# Designing a minibinder against bacterial tRNA pseudouridine synthase B

Target sequence: MPSGSERSSTGLPRSVTSSDGLLLVDKPSGPTSHDVIDQVRRVLGLRRVGHAGTLDPFASGLLLVLLGRATRLAQFLVGLSKRYEGAIRLGVATETDDRTGTVTIRQDGAERIPDSALQEAMTSLIGAQRQHPPAYSAKKVGGRRAYRLARSGRTVELPAVDVEVFQFTPIAREGATVRFEALVSSGTYVRALARDLGDRLGCGAHLAELRRTAVGSFEIGAAEPLATLGEPSTTVLPPLAAVSHLERRALADDERDAAAHGRPIAAAAAPSTPIALVHSGQLVAVAERSGDALRPRVVLVDG

Starting binder sequence: MTLEELLELEDKKKLKGLGFEIYAYYDEKKKRFELSLIINNKLFSEISIPAKNKKKFEKTLKEFLKFGVLKEVKE

Backbone model:
Amino acid sequence: MPSGSERSSTGLPRSVTSSDGLLLVDKPSGPTSHDVIDQVRRVLGLRRVGHAGTLDPFASGLLLVLLGRATRLAQFLVGLSKRYEGAIRLGVATETDDRTGTVTIRQDGAERIPDSALQEAMTSLIGAQRQHPPAYSAKKVGGRRAYRLARSGRTVELPAVDVEVFQFTPIAREGATVRFEALVSSGTYVRALARDLGDRLGCGAHLAELRRTAVGSFEIGAAEPLATLGEPSTTVLPPLAAVSHLERRALADDERDAAAHGRPIAAAAAPSTPIALVHSGQLVAVAERSGDALRPRVVLVDG
Amino acid sequence: MTLEELLELEDKKKLKGLGFEIYAYYDEKKKRFELSLIINNKLFSEISIPAKNKKKFEKTLKEFLKFGVLKEVKE
């Protein structure tokens, strides 16, 4: 048990610099996801920082923040499911399908829609489907909207995307406002679910509140609030935690040495790729299969 | 090699078949390399790395592209 570094971290600011790993952050409503990684970088004195799984500025909740060499692992977090809770306002539609947009439809009487009709409509949105993204989704590329999206400059209808909704359930209702839980595949727009619910009920709707409570197996209960980050200390998970969903291959010492230098090792009976190459409980590399070999694509250790 | 040429490396080409795009930007004020990962027109990830000058920026971009941000996601 490493006690010395924990004791040091309780005094004046102690850097977690050079730590490669994963930080679970509870993002407040307001800042962009890029604003969050900038603050994490500055508060913790880090050089390389990234996130995996953008949250809209108005949304709160779990943001996966990758540190140091672990930033190279972002690609392996793409396919993880997302769990949300929030509020849908029935009877009011907006340009962005969320509370930040200009109202486009307002209809009285949504509070009188029977709970049974609401439940039935929400259930009809469960399952595999083609989802039309919100109209303004393509214009938000972190802090770079002037660099790339503004350069394109055109209004383009976005193609529908394949998504799956595993759960979409009301958990409370106050008049025309429905609090809900949702579990969805990667890439699902919860704003589009709110819009589509309003369409099915014939009244319009938008997403009024959104909070992400899980990404894959990572849960909000383990996240640290952004406002108090580093006070008194910060828990950084090892890089292996970021790829806990991948198959693992335990390496012998000679294999560890080869993988650490980016050299291939024998694939043997490796079932699926990408695969995490592990030695003594530590992530050495993430590899892909090429013929009879596993080829390191991302190396997390010095050779 | 220019930034545009670096972004057209073979690994990047393989990624485009799934609506997968990677964009890089050098923020001269902050002296940082900013990478954005776009999947199906949705910003998925942003990664910020120090790059004190353009030479280090180009080296950093090559290392990032080599080590798998541009991996093809097929099937």

The target, tRNA pseudouridine synthase B, offers an exposed stretch of backbone from Val49 to Thr54, which pairs with the fourth strand of the 75-residue binder. Binder Phe44 rests against target Ala52, Gly53, Leu77 and Val78. Around this core lie the target's polar His34, Asp38 and Gln75 and several of its arginines.

All structures and binding effects here are computed, not measured, and may be mistaken. Mutations always refer to the binder.

## Trial 1

L3Q, Y25I, F64M and K71L are together predicted to be harmless but no help, so the start remains the running best. Binder positions 3 and 25 have no lasting contact with the target before or after, while 64 and 71 at most graze it. Their peripheral placement may explain the level result.

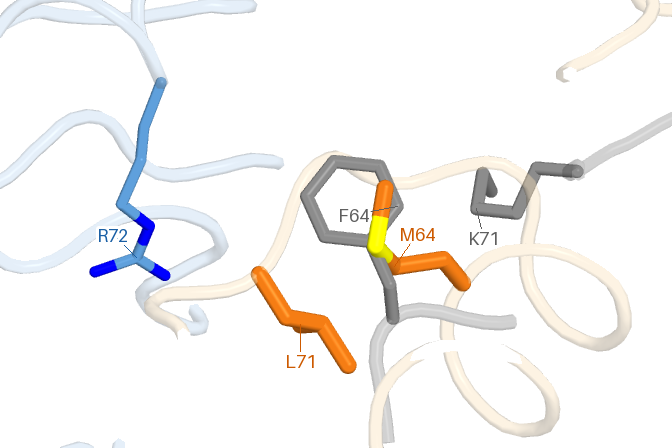
K71L and F64M near target Arg72, with old side chains gray, new ones orange and target residues blue. These views use one predicted model apiece and draw its polar contacts as dashes; the description keeps to bonds found in a majority of the models.

## Trial 2

With E34D, L43V, S48A and F64I, predicted affinity decreases sharply. Binder Asp34 still hydrogen-bonds to target His34, and positions 43 and 48 keep their backbone bonds. However, the binder shifts, and its Arg32 loses contact with target Arg41 and Arg47. The contacts do not single out a responsible mutation.

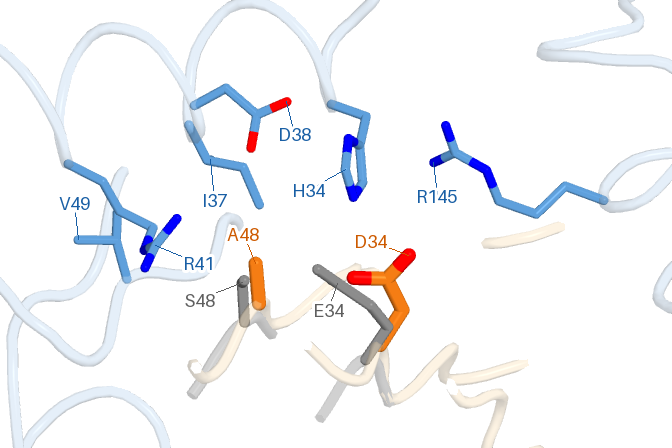
S48A and E34D with target His34, Asp38, Arg41 and Val49.

## Trial 3

R32Q with E46V scores far below the running best. Binder Arg32 had bonded to the backbone of target Arg47, and binder Glu46 had lain against target His34 and His51, hydrogen-bonding to the latter. The variant cannot be placed reliably, so the loss of these polar contacts is only a possible cause.

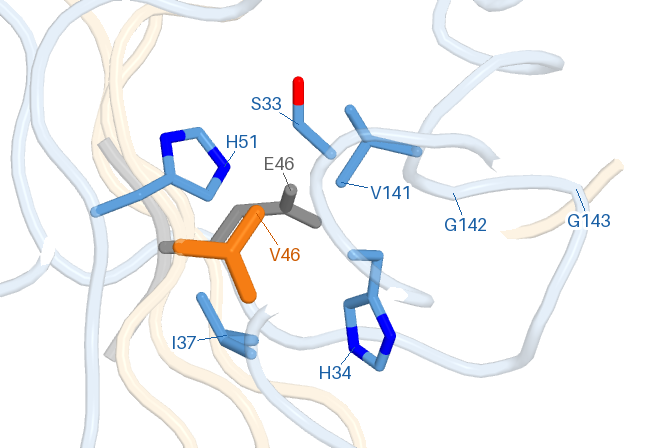
E46V with target His34, Ile37 and His51.

## Trial 4

K30R and F64Y are predicted to be helpful as a pair and are carried forward. Binder Arg30 keeps the lysine's salt bridge to target Asp38 and adds a hydrogen bond to target His34, plausibly because its broad guanidinium group can span both. Binder Tyr64 only brushes the target, as phenylalanine did, while a shift brings binder Leu18 against target Gln75. Either mutation could contribute.

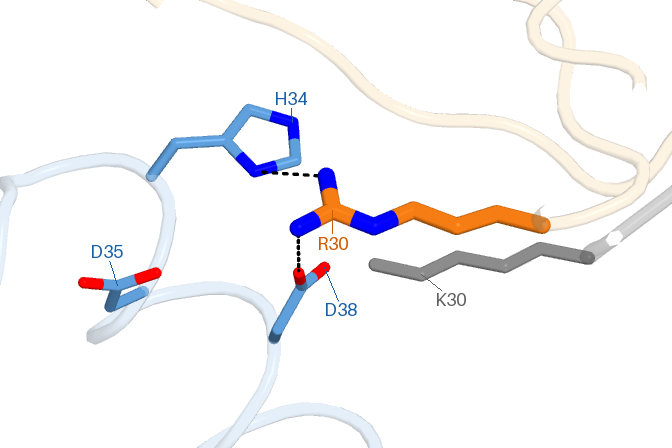
K30R with target His34, Asp35 and Asp38.

## Trial 5

The variant with E5V, E46T and V69E is predicted to bind worse. Binder Thr46 preserves the strand pairing and reaches target Ile37, but lacks glutamate's side-chain bond to target His51. Binder Val5 and Glu69 find no steady partner. The binder's Leu18 and Phe20 also slip off target Gln75, which may add to the cost.

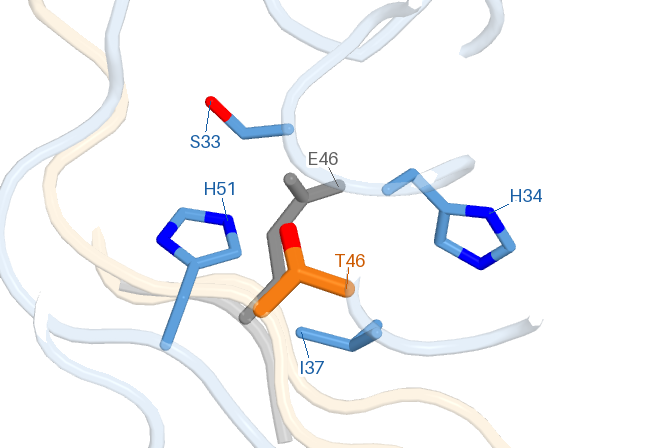
E46T with target Ser33, His34, Ile37 and His51.

## Trial 6

R32K, K42E and I49V are predicted to be very harmful in combination. The original side chains lay against target Arg41, Tyr189 and Arg48, respectively. No dependable arrangement emerges for the variant, so its contacts cannot explain the drop.

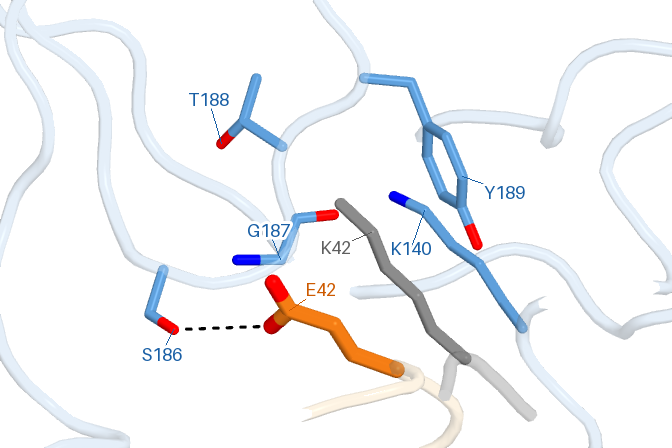
K42E with target Gly187, Thr188 and Tyr189.

## Trial 7

L7Q, K42P, F44R and E46P give a design that scores far below the running best. Its placement is uncertain, but chemistry suggests reasons. Proline lacks the backbone NH used in strand pairing, and both prolines fall in the binder's pairing strand. Binder Arg44 also puts a charge where phenylalanine met the target's nonpolar Leu77 and Val78.

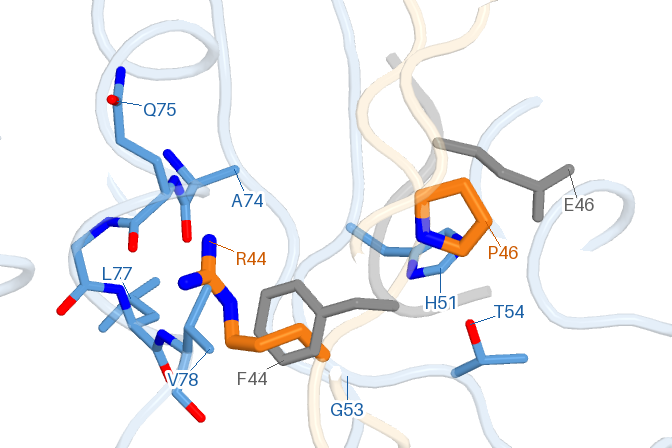
F44R and E46P with target His51, Gly53, Leu77 and Val78.

## Trial 8

After R30K, E46N and P50W, predicted affinity decreases greatly. Binder Trp50 gains contacts with target Arg41 and Val49, but binder Asn46 no longer pairs with target His51, and binder Lys30 loses target His34 and Asp38. The bulky tryptophan may pull the strand out of place, though its effect is not isolated.

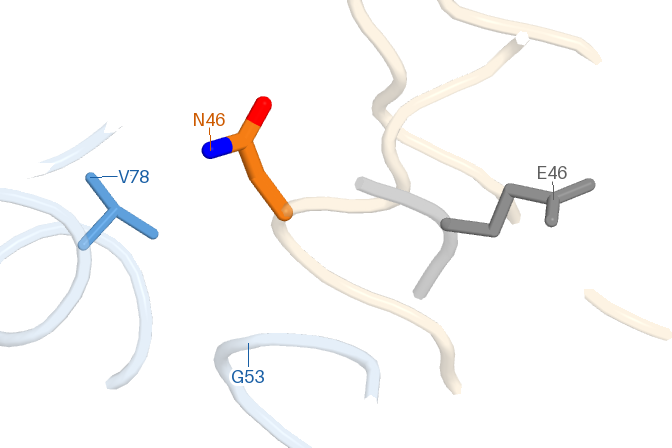
E46N with target Gly53 and Val78.

## Trial 9

The L18M, I49V and F67K variant is predicted to bind much worse. It sits differently on the target, and binder Met18 loses leucine's contact with target Gln75. Binder Val49 still meets target Arg48, and position 67 has no stable contact in either design. These local changes do little to explain so large a loss.

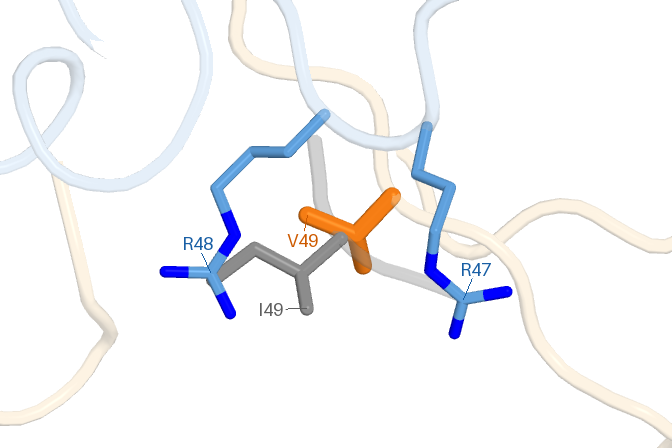
I49V with target Arg47 and Arg48.

## Trial 10

The combination of I39H, K42E and V69G scores above the running best and replaces it. Binder Gly69 forms a backbone hydrogen bond with target Arg297, which valine only skimmed, perhaps because glycine lets the loop bend closer. Binder His39 and Glu42 retain the contacts with target Val78 and Tyr189, and binder Tyr64 settles against target Arg72. K42E also appeared in trial 6, so it is tolerated in at least some settings.

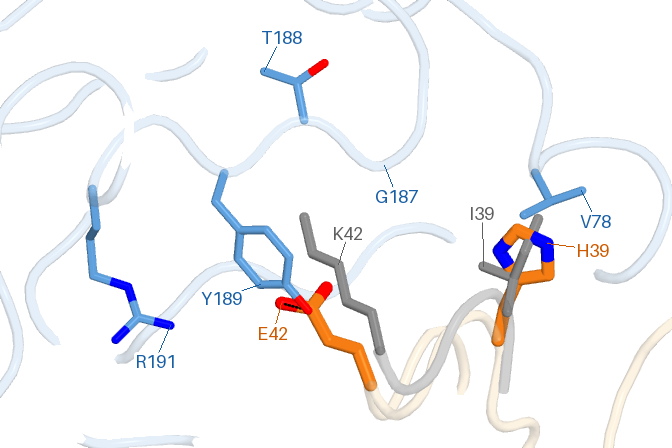
K42E and I39H with target Val78, Tyr189 and Arg191.

## Trial 11

K14M, E34D and E46Y are jointly predicted to be harmful. Binder Asp34 loses the hydrogen bond to target His34, possibly because it is shorter than glutamate, although it did reach in trial 2. Binder Tyr46 adds packing against target Ile37 but gives up the side-chain bond to target His51. Binder position 14 stays outside the interface.

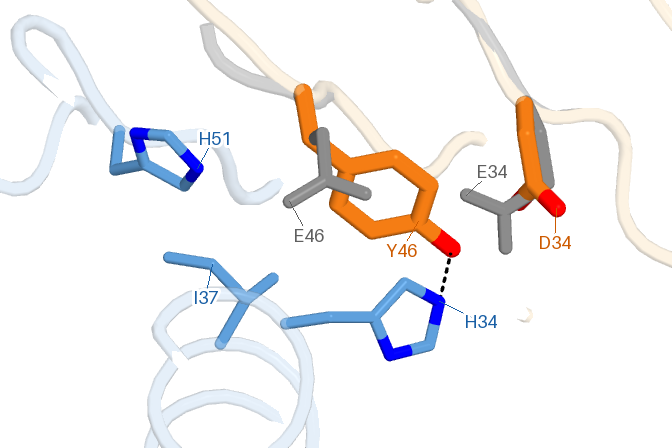
E46Y and E34D with target His34, Ile37 and His51.

## Trial 12

With S45I and F67M, the design is predicted to bind far worse. Binder Ile45 touches target Thr71 but cannot make serine's hydroxyl bond to the backbone of target His51. Binder Met67 loses the ring's packing against target Arg72 and Val299, along with the backbone bond to the latter. Crowding at 45 and lost aromatic contact at 67 are both plausible causes.

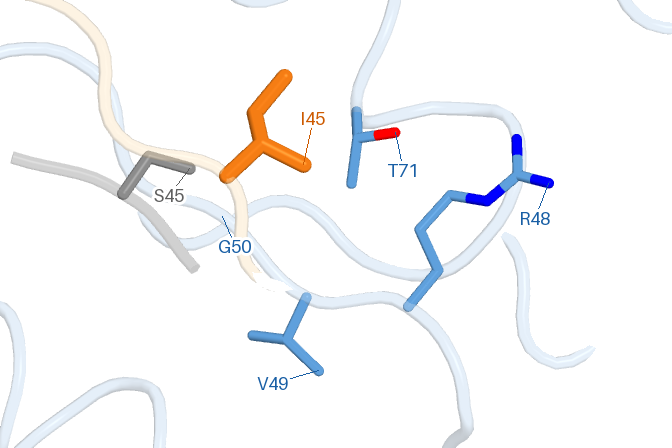
S45I with target Val49, Gly50 and Thr71.

## Trial 13

With F20N, E21I, S45A and E46N, predicted affinity increases, and all are carried forward. Binder Ala45 trades serine's hydrogen bond for packing against target Ala52, suggesting that small size matters more than the hydroxyl. Binder Asn46 hydrogen-bonds to target His34 and, unlike in trial 8, stays paired with target His51. Binder Asn20 makes only glancing contact and Ile21 has no steady partner, while binder Leu37 now meets target Val78. The gain belongs to the set as a whole.

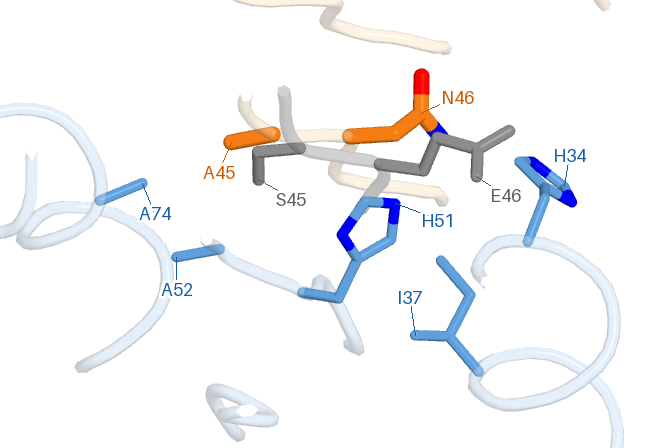
E46N and S45A with target His34, His51 and Ala52.

## Trial 14

R32H, G68L and G69E together score far below the running best. Binder Leu68 gains packing against target Arg72 and binder Glu69 a salt bridge to target Arg297, but the glycines' backbone bonds to target Gln75 and Arg297 disappear. Those bonds may be worth more than the new contacts. Binder His32, which only grazes target Asp38 and Arg41, could also contribute.

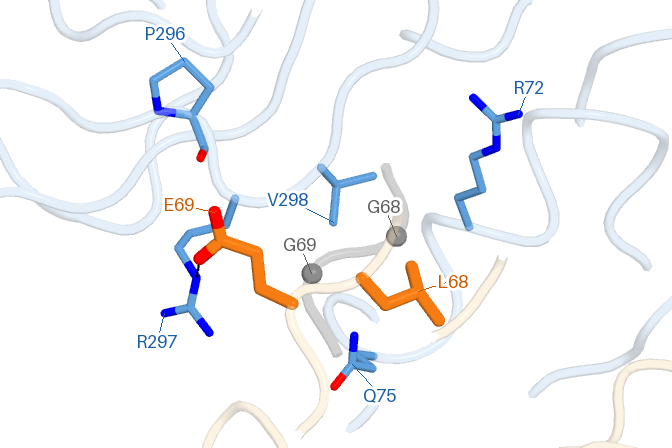
G68L and G69E with target Arg72, Gln75 and Arg297.

## Trial 15

F44L plus Y64D is predicted to be harmful. Binder Leu44 keeps its backbone bonds and still touches target Val78, but no longer covers target Ala52, Gly53 and Leu77. Binder Asp64 forms salt bridges with target Arg48 and Arg72, while tyrosine's bond to target Thr71 and binder Glu63's bridge to target Arg48 vanish. The new charge pairs apparently do not repay these losses.

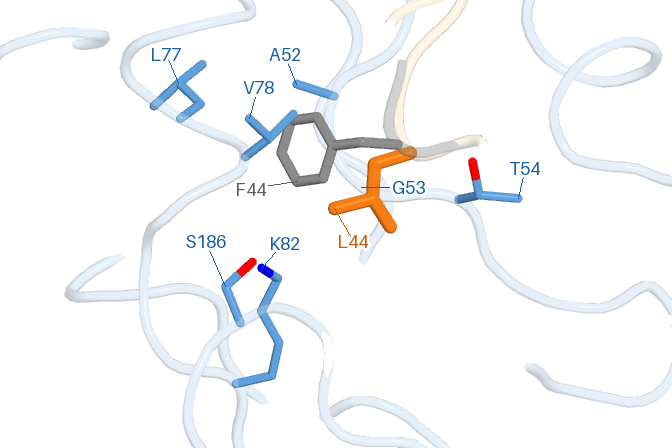
F44L with target Ala52, Gly53, Leu77 and Val78.

## Trial 16

H39F and A45G leave predicted affinity about unchanged, and the running best stays. Binder Phe39 extends its contact from target Val78 to target Ser186 and Gly187, while binder Gly45 lacks the methyl group that met target Ala52. The gain and loss may cancel, or both may be minor.

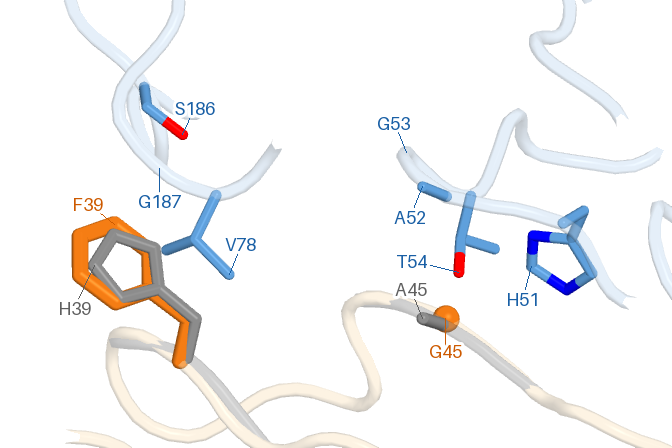
H39F and A45G with target Ala52, Val78, Ser186 and Gly187.

## Trial 17

N20F with I47S is predicted to bind much worse. The model finds no trustworthy placement for it. Binder Ile47 had rested on target Gly50 and Thr71, a surface that small, polar serine would probably cover poorly. Earlier running bests carried Phe20, so I47S is the likelier cause.

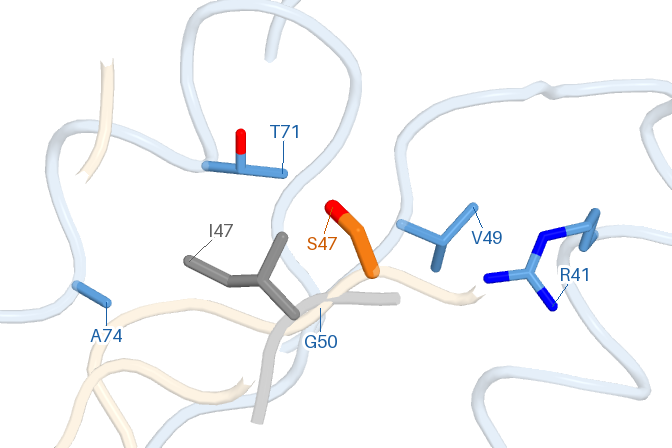
I47S with target Gly50, Thr71 and Ala74.

## The final design

The overall best is the design from trial 13, which is predicted to bind far better than the start and has a confidently modelled interface. It carries F20N, E21I, K30R, I39H, K42E, S45A, E46N, F64Y and V69G.

Final sequence: MTLEELLELEDKKKLKGLGNIIYAYYDEKRKRFELSLIHNNELFANISIPAKNKKKFEKTLKEYLKFGGLKEVKE

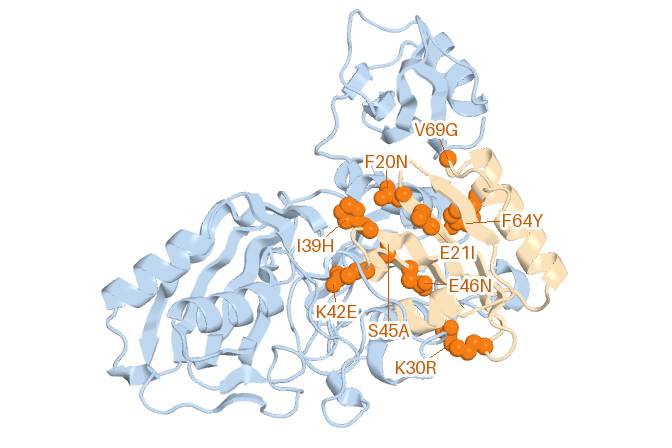
The final complex, with the target pale blue, the binder pale orange and side chains that differ from the start as orange spheres.

## What this target wants

The predictions favor a binder whose residues 43 to 48 pair with the backbone of target Val49 to Thr54. Because mutations always came in groups, individual preferences are inferences. Along that binder strand, they point to an aromatic Phe44 for the nonpolar patch, a small residue at 45, a hydrogen-bonding Asn or Glu at 46 beside the target's histidines, and a hydrophobic Ile47.

Around the strand, the predictions favor binder Arg30 against target Asp38, binder Glu34 against target His34, and aromatic residues at 64 and 67 over target Arg72. Glycines at binder positions 68 and 69 appear to let the loop's backbone bond to target Gln75 and Arg297. Binder positions 39 and 42 accept quite different side chains.

The predictions argue against prolines in the pairing strand, bulk at 45 or in the glycine loop, and trading packing or backbone bonds for salt bridges. Every variant that replaces binder Arg32 or Ile49 also scores far lower, so both are best kept, although the contacts do not establish why.